# Substitutions in a nanobody against a Nudix hydrolase domain-containing protein

The target was a Nudix hydrolase domain-containing protein from the Bacteroidota/Chlorobiota group: MLSNDSIQHGYPRQTIHAAGGVVTYGQGSKQRLLIMFRRGVWDLPKGKVDPGETWAEAAIREVVEETGIAPPVICESIGLTQHQYHLDGQAIDKTTHWYWMEASLEELGQPQTEEGITELQWVSLREAHSLVGFDNLRLVLDAFGQKKWGDELITP

The starting nanobody, numbered sequentially like the target, was: QVQLQESGGGLVMTGGSLRLSCAVSGRTFGLLGAAWFRQAPGKEREFVSGMSFEDGSTYSADSVKDRFTISRDKTKNTVYLQMNSLKPEDTAVYYCAATQLSLERYLSNERYINYWGQGTQVTVSS

Co-folded model of the target and the binder:
């Protein structure tokens, strides 16, 4: 016999994991970050984690796939962001795992146009912060700029 | 920052064997896989064999899977390719490769390789 608590909490929730990152080249005032223009807004490279991948593996793969650059090297875990949305009446909890990664070159790249990515830019941290189209990305950029490394939810 | 140094190449007769070694040094933290690729004269570089460091799974191209074996000695930080029953078509420069990715579809695709060795020549004479 199931408890009343388990019946009341049996409402299905779906969790989706994604990973991505702040991809840098250079140091100090010459440091640049890779941003991408996706469906009308500036975004950081990220995507869903595939079966069998760690979060870090997915972050590297998504950078390569979405931007066409050589695989970057993980430097630090920045943390995670979460948001909710509904799809077909289903509540979706999306957790994105963010990493700082270094590129070997400041490449022009090849945007993944079938995913709606039409432009890539290497910009300063200040420019990226101004350009990205979502508040949660500004939180990621703030944590990166403040060198706040961790595996926890990124907060103001 | 990661260096890969191949050794063990050379001239061998058809039907012979060679064992290639790849010494891995430097900042190796985060590497999750290694592979061997080869490039014959006039051809594109192709996948030969790969290994996940996560679970020890190995993968080989169909053309070599019954003859070549990849292995690793963790204590020496060295990856090997045992090549048996060598044929003239195995003549190529063999490259060691290392990556931060562990799955077969990444180990077998040079697009996802972070580090390359300089290569070692294997020549199989008739």
């Amino acid at each position: 016999m199931l408890s009343n608590d388990s019946i009341q909490h049996g409402y299905p929730r779906q969790t989706i994991h994604a990973a991505g990152g702040v991809v840098t080249y250079g140091q100090g005032s010459k440091q640049r970050l890779l941003i991408m223009f996706r469906r009308g807004v500036w975004d950081l490279p990220k995507g869903k984690v595939d079966p069998g991948e760690t979060w870090a593996e997915a972050a590297i793969r998504e950078v390569v796939e979405e931007t066409g650059i050589a695989p970057p090297v993980i430097c630090e875990s920045i943390g995670l962001t979460q948001h909710q949305y509904h799809l077909d009446g289903q509540a979706i909890d999306k957790t994105t795992h963010w990493y700082w990664m270094e590129a070997s070159l400041e490449e022009l790249g090849q945007p993944q146009t079938e995913e709606g990515i039409t432009e890539l830019q290497w910009v300063s941290l200040r420019e990226a912060h101004s350009l990205v189209g979502f508040d949660n990305l500004r939180l990621v950029l703030d944590a990166f700029g403040q060198k706040k490394w961790g595996d926890e939810l990124i907060t103001p | 920052q990661v260096q890969l140094q191949e050794s063990g190449g050379g001239l061998v007769m058809t039907g012979g064997s060679l064992r290639l070694s790849c010494a891995v040094s430097g900042r190796t933290f985060g590497l999750l896989g290694a592979a061997w690729f080869r490039q014959a004269p006039g051809k594109e570089r192709e996948f030969v064999s790969g290994m996940s460091f996560e679970d020890g799974s190995t993968y080989s191209a169909d053309s070599v899977k019954d003859r070549f074996t990849i292995s690793r000695d963790k204590t020496k930080n060295t990856v090997y390719l045992q090549m048996n029953s060598l044929k003239p078509e195995d003549t190529a420069v063999y490259y060691c490769a290392a990556t931060q990715l562990s799955l077969e579809r990444y180990l077998s695709n040079e697009r996802y390789i972070n580090y390359w060795g300089q290569g070692t020549q294997v020549t199989v004479s008739s």

All structures and binding effects here are computed predictions that would need experimental confirmation.

## Leucine 101 to aspartate

With leucine 101 changed to aspartate, the binder was predicted to hold the target much less firmly. This CDR3 leucine had rested against the target's Glu57 and Ile60, and the mutant could not be placed reliably. A carboxylate probably suited neither the acidic neighbour nor the hydrophobic one.

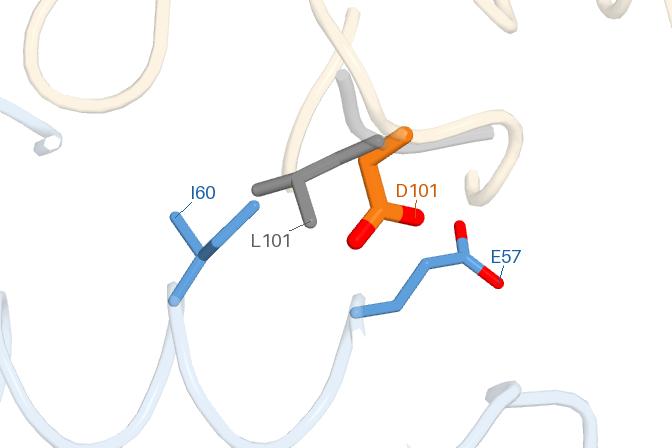
Leucine 101 (gray) to aspartate (orange), overlaid on the earlier pose, with target Glu57 and Ile60 (blue). Only one of the repeated predictions is pictured each time, with dashes for its possible hydrogen bonds; the text goes by what most predictions agree on, which may be fewer bonds.

## Serine 102 to leucine

Following the substitution of serine 102 to leucine, the complex showed severely impaired predicted binding. The CDR3 serine had hydrogen-bonded to target Glu57 through both backbone and side chain. No convincing complex emerged, perhaps because leucine crowded this close approach.

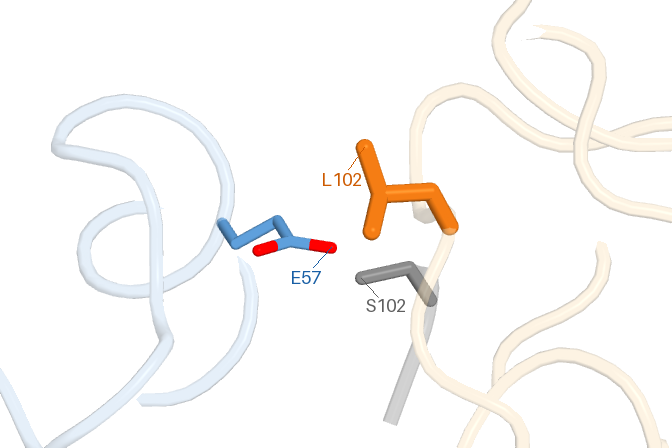
Serine 102 to leucine, with target Glu57.

## Tyrosine 112 to lysine

Against the best design so far, still the starting nanobody, tyrosine 112 to lysine gave far weaker predicted binding. The CDR3 tyrosine had covered target Arg61 and Val64 and hydrogen-bonded to Glu65. The mutant's position was uncertain; lysine plausibly lacked the ring's broad surface and repelled Arg61.

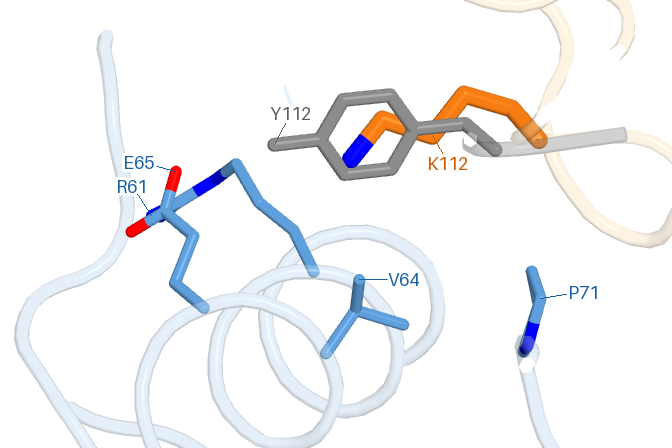
Tyrosine 112 to lysine, with target Arg61, Val64, Glu65 and Pro71.

## Tyrosine 106 to phenylalanine

The next mutant changed tyrosine 106 to phenylalanine, and predicted binding was diminished. This CDR3 tyrosine had both touched and hydrogen-bonded to target Glu53 and Arg61. Removing only its hydroxyl left no dependable binding arrangement, suggesting that those hydrogen bonds mattered.

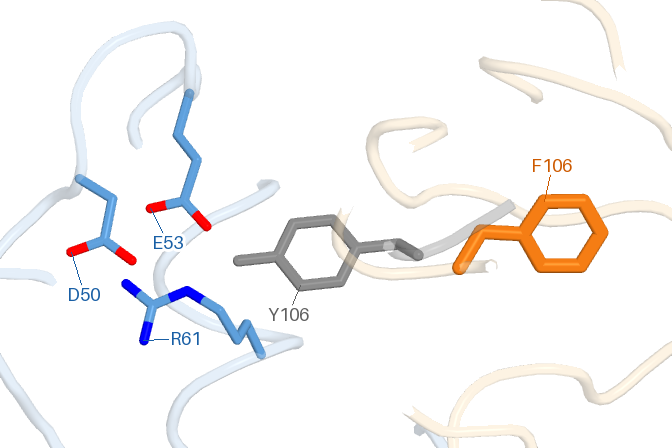
Tyrosine 106 to phenylalanine, overlaid on the earlier pose, with target Asp50, Glu53 and Arg61.

## Asparagine 114 to glutamine

Asparagine 114 to glutamine greatly improved predicted affinity. The CDR3 asparagine had touched target Pro71 and hydrogen-bonded to its backbone. Glutamine, one methylene longer, bonded to the Pro72 backbone instead and lay against Pro71 and Val73. Binder Tyr115 also reached Val73, although binder Tyr112 lost its bond to target Glu65. The extra reach apparently fitted this patch better, and the mutant became the best design so far.

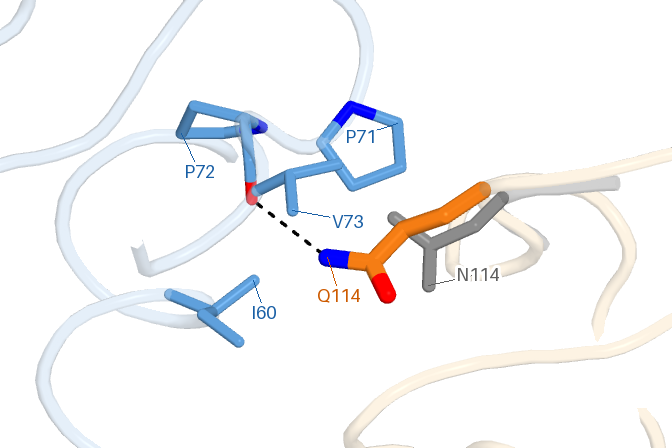
Asparagine 114 to glutamine, with target Ile60, Pro71, Pro72 and Val73.

## Glutamine 100 to serine and tyrosine 115 to valine

With glutamine 100 changed to serine and tyrosine 115 to valine, both in CDR3, the binder was predicted to hold the target far less firmly. Gln100 had contacted target Val73 and Ile74, hydrogen-bonding to the latter's backbone; serine only grazed Glu57 and Ile60. Binder positions 114 and 115 also lost hold of Val73. The shorter side chains seemingly uncovered this patch, outweighing the restored bond from binder Tyr112 to target Glu65.

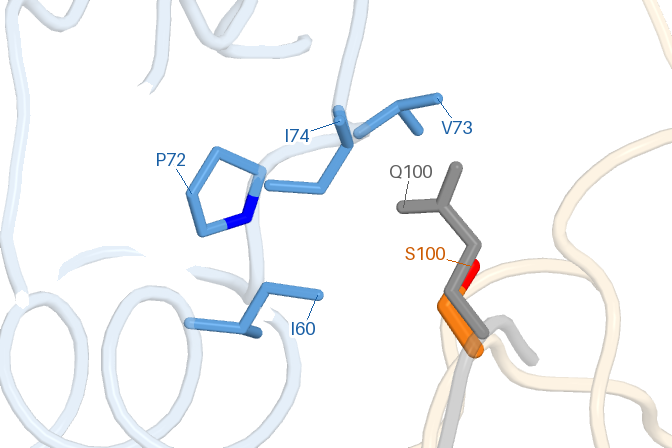
Glutamine 100 to serine, with target Ile60, Pro72, Val73 and Ile74.

## Glutamine 100 to isoleucine and leucine 101 to arginine

Following glutamine 100 to isoleucine and leucine 101 to arginine, modelled binding was badly impaired. No trustworthy placement was found. Isoleucine's side chain could not bond to the target's Ile74 backbone, and arginine brought charge beside target Ile60, so either might have been responsible.

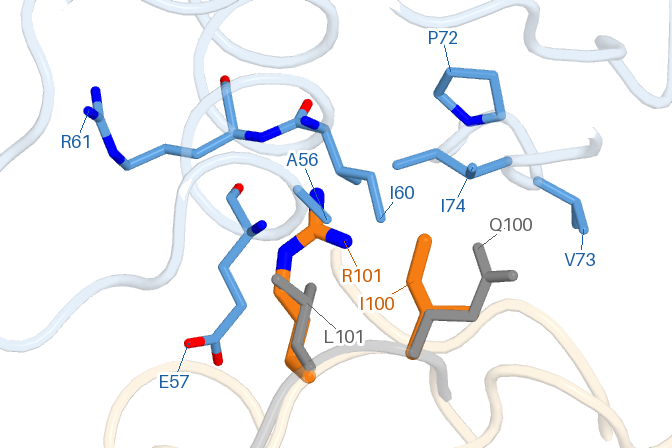
Glutamine 100 to isoleucine and leucine 101 to arginine, overlaid on the earlier pose, with target Glu57, Ile60, Arg61, Val73 and Ile74.

## Tyrosine 112 to lysine alongside Gln114

Compared with the best design so far, tyrosine 112 to lysine was predicted to bind far more weakly, again without a reliable placement. Here the tyrosine had no bond to target Glu65, which pointed to its coverage of Arg61 and Val64 as the important contribution.

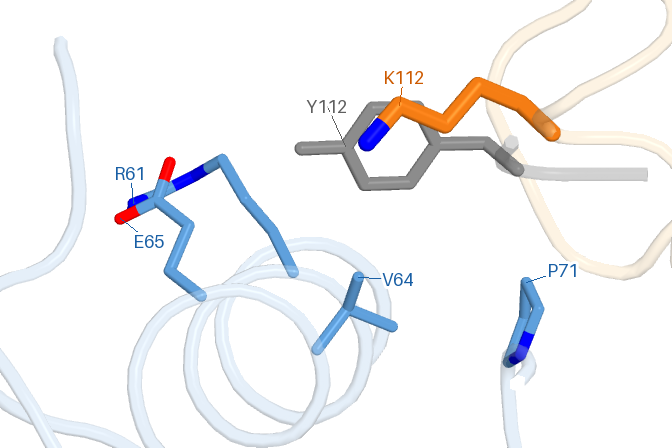
Tyrosine 112 to lysine, with target Arg61, Val64, Glu65 and Pro71.

## Glutamine 100 to histidine and tyrosine 112 to valine

This mutant combined glutamine 100 to histidine with tyrosine 112 to valine, and predicted binding fell sharply. Its orientation was unresolved. Histidine may have missed the target's Ile74 backbone, or valine may have been too small to span target Arg61 and Val64.

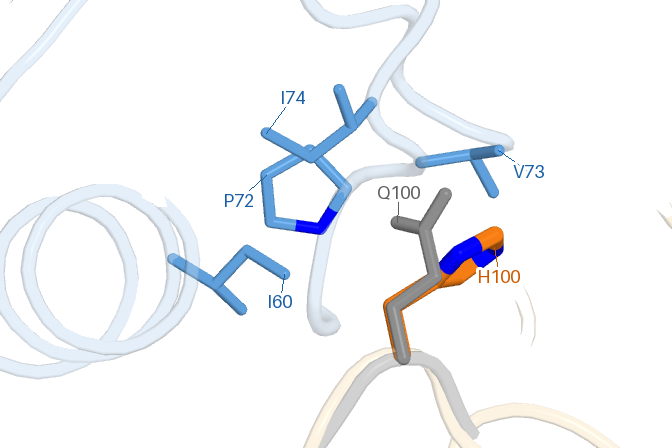
Glutamine 100 to histidine, with target Ile60, Pro72, Val73 and Ile74.

## Glutamine 114 to tyrosine

Glutamine 114 to tyrosine greatly weakened predicted affinity. The glutamine had fitted against target Pro71 and Val73 while bonding to the Pro72 backbone. A bulky ring probably could not copy that geometry, and no credible complex was modelled.

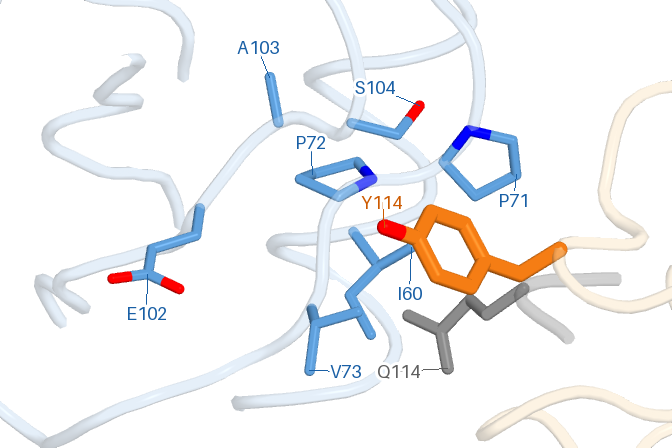
Glutamine 114 to tyrosine, with target residues including Ile60, Pro71, Pro72 and Val73.

## Tyrosine 112 to alanine

With tyrosine 112 changed to alanine, the binder's predicted hold was much looser. Alanine gave up target Arg61 and Val64 and merely brushed Pro71. Binder Tyr106 gained contact with target Glu57 but lost its bond to Arg61, while binder Arg111 let go of Val64. The ring therefore seemed to support neighbouring contacts as well as its own.

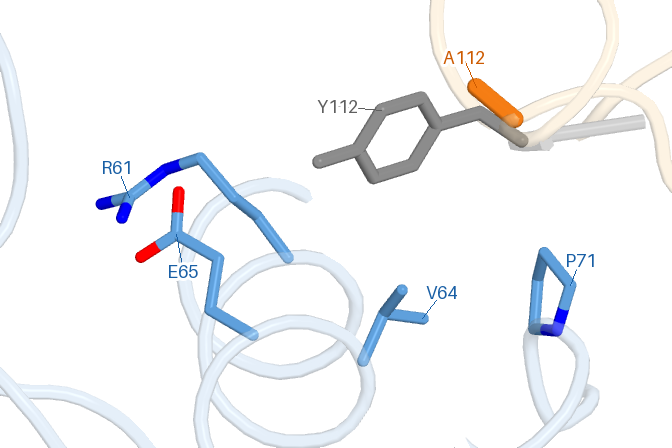
Tyrosine 112 to alanine, with target Arg61, Val64, Glu65 and Pro71.

## Serine 102 to glycine

Following serine 102 to glycine, the complex showed improved predicted binding. Glycine gave up the side-chain bond to target Glu57 but kept the backbone one, and binder Leu103 added its own backbone bond to Glu57. Binder Arg111 lost a bond to the target's Val64 backbone. Glycine's small size and flexibility probably let the loop settle around the glutamate. This became the best design so far.

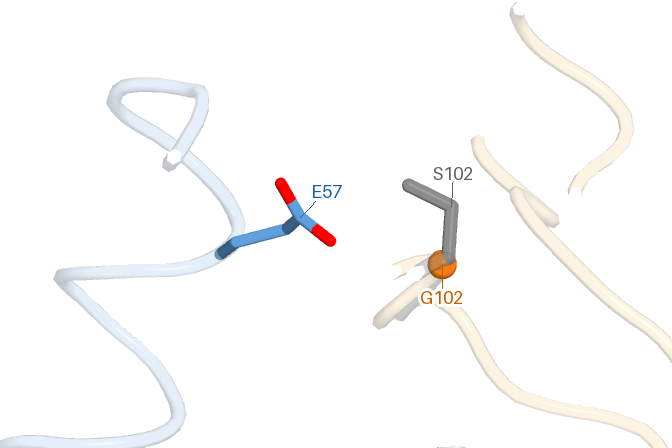
Serine 102 to glycine, with target Glu57.

## Leucine 103 to tyrosine and tyrosine 115 to phenylalanine

Relative to the best design so far, leucine 103 to tyrosine with tyrosine 115 to phenylalanine gave far weaker computed binding. In CDR3, Leu103 had touched target Gly52 and Glu53. Tyrosine touched Gly52 and Glu57 and bonded to the Gly52 backbone, but the backbone bond to Glu57 disappeared. Binder Phe115 still met target Val73, making position 103 the likelier, though unproven, cause.

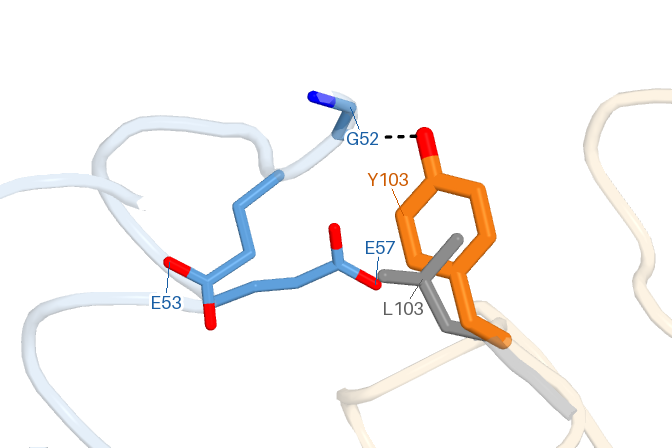
Leucine 103 to tyrosine, with target Gly52, Glu53 and Glu57.

## Tyrosine 106 to phenylalanine and arginine 111 to methionine

Here tyrosine 106 to phenylalanine was paired with arginine 111 to methionine, and predicted binding was greatly diminished. The complex could not be modelled with confidence. Removing the hydroxyl that bonded to target Glu53 and Arg61 had already hurt alone; the cost of replacing CDR3's Arg111, which lay against target Val64, remained unclear.

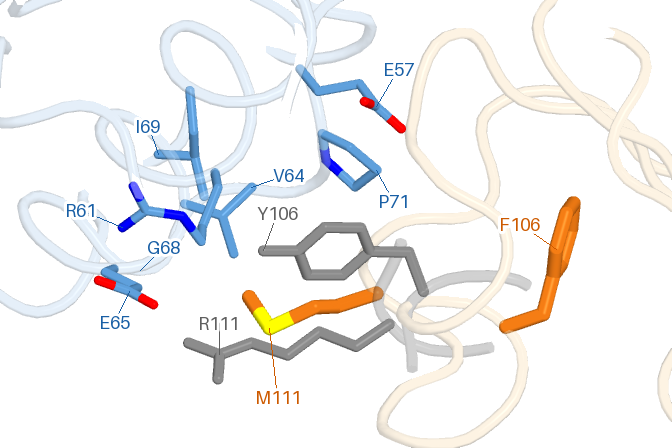
Tyrosine 106 to phenylalanine and arginine 111 to methionine, overlaid on the earlier pose, with target residues including Glu57, Arg61, Val64 and Glu65.

## Tyrosine 106 to asparagine and glutamine 114 to leucine

Tyrosine 106 to asparagine with glutamine 114 to leucine markedly weakened predicted affinity, leaving no dependable placement. Asparagine was probably too short to bridge target Glu53 and Arg61, and leucine lacked an amide for the target's Pro72 backbone. Their effects could not be separated.

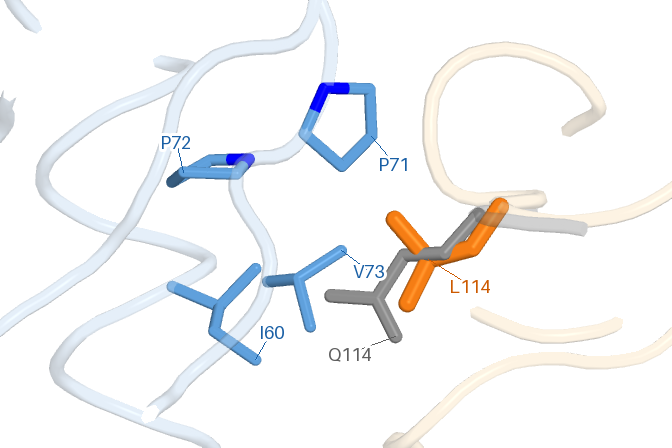
Glutamine 114 to leucine, with target Ile60, Pro71, Pro72 and Val73.

## Glutamine 100 to tryptophan and arginine 111 to serine

With glutamine 100 changed to tryptophan and arginine 111 to serine, the binder was expected to hold the target far less firmly. Its position was undetermined. Tryptophan may have crowded glutamine's site among target Ile60, Val73 and Ile74, while serine may have fallen short of Val64.

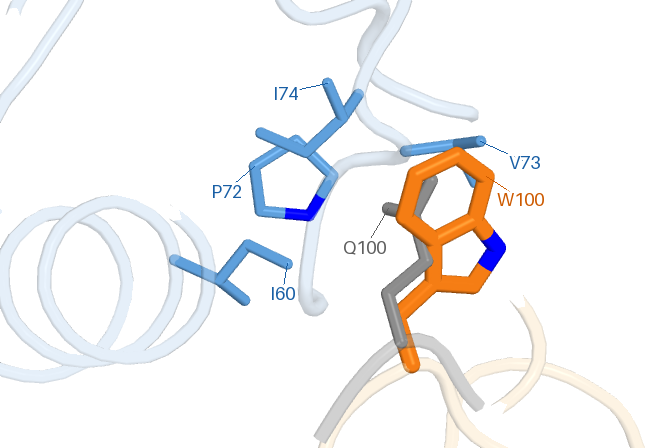
Glutamine 100 to tryptophan, with target Ile60, Pro72, Val73 and Ile74.

## Glycine 102 to aspartate and tyrosine 106 to glutamate

Following glycine 102 to aspartate and tyrosine 106 to glutamate, predicted binding was heavily impaired, and no reliable complex emerged. The original residues had bonded to target Glu57 and Glu53, respectively, so either new carboxylate could have been repelled.

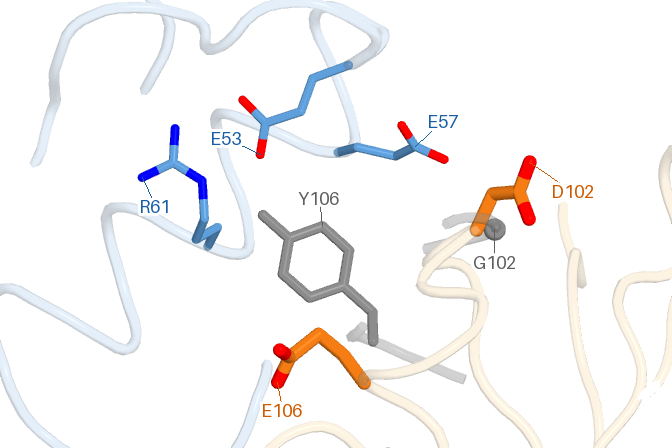
Glycine 102 to aspartate and tyrosine 106 to glutamate, with target Glu53, Glu57 and Arg61.

## Leucine 32 to lysine and leucine 101 to methionine

Against the best design so far, leucine 32 to lysine with leucine 101 to methionine gave stronger predicted binding. In CDR1, Leu32 had touched target Glu57, whereas lysine made no lasting contact. Methionine kept target Glu57 and Ile60 and added Arg61. Binder Tyr106 gained packing against target Glu53, while binder Gln100 left Ile60. Methionine's flexible reach may have helped, as might lysine's charge near an acidic surface, but neither was tested alone. Both were kept.

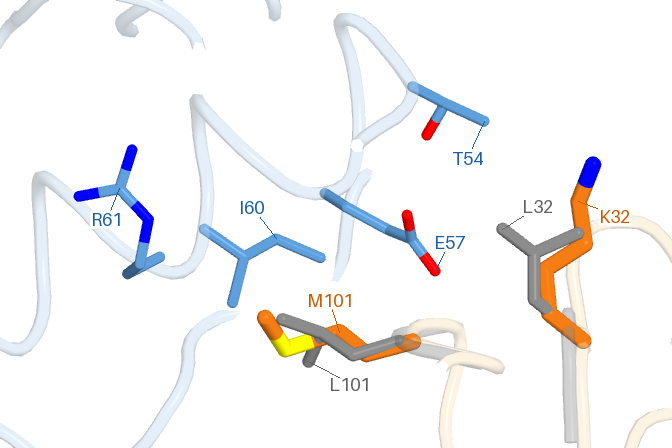
Leucine 32 to lysine and leucine 101 to methionine, with target Thr54, Glu57, Ile60 and Arg61.

## The final design and what the predictions favor

That last mutant was the best overall, carrying Lys32, Met101, Gly102 and Gln114. It had a confidently modelled interface and was predicted to bind far better than the start.

Its sequence was: QVQLQESGGGLVMTGGSLRLSCAVSGRTFGLKGAAWFRQAPGKEREFVSGMSFEDGSTYSADSVKDRFTISRDKTKNTVYLQMNSLKPEDTAVYYCAATQMGLERYLSNERYIQYWGQGTQVTVSS

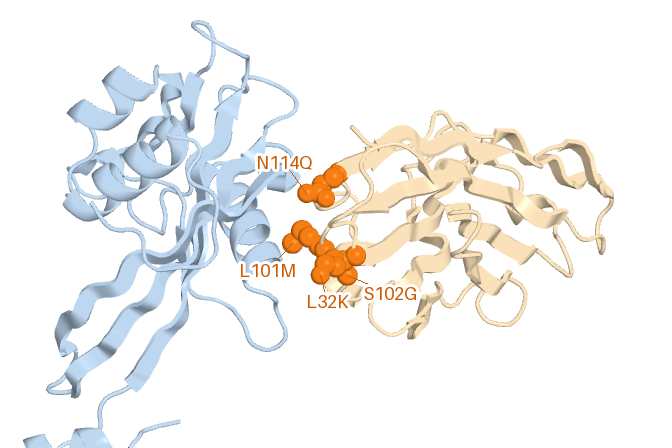
The whole final complex, with the target pale blue, the binder pale orange and the substituted side chains as orange spheres.

CDR3 carried the interface. Along the target's helix, the predictions favored an uncharged, flexible binder side chain at 101 against Ile60, and glycine at 102, with the backbones of 102 and 103 bonding to target Glu57. They favored tyrosine at 106, for its hydroxyl's bonds to target Glu53 and Arg61, and at 112, for its ring over Arg61 and Val64, with binder Arg111 alongside.

On the adjoining target loop and strand, they favored binder glutamines at 100 and 114, reaching the Ile74 and Pro72 backbones, with binder Tyr115 against target Val73. The evidence for binder positions 32, 100, 103, 111 and 115, and for Met101, came only from paired substitutions.

The predictions argued against acidic residues near the target's glutamates, bulk at binder positions 102 and 114, removing the hydroxyl at 106, and replacing the ring at 112.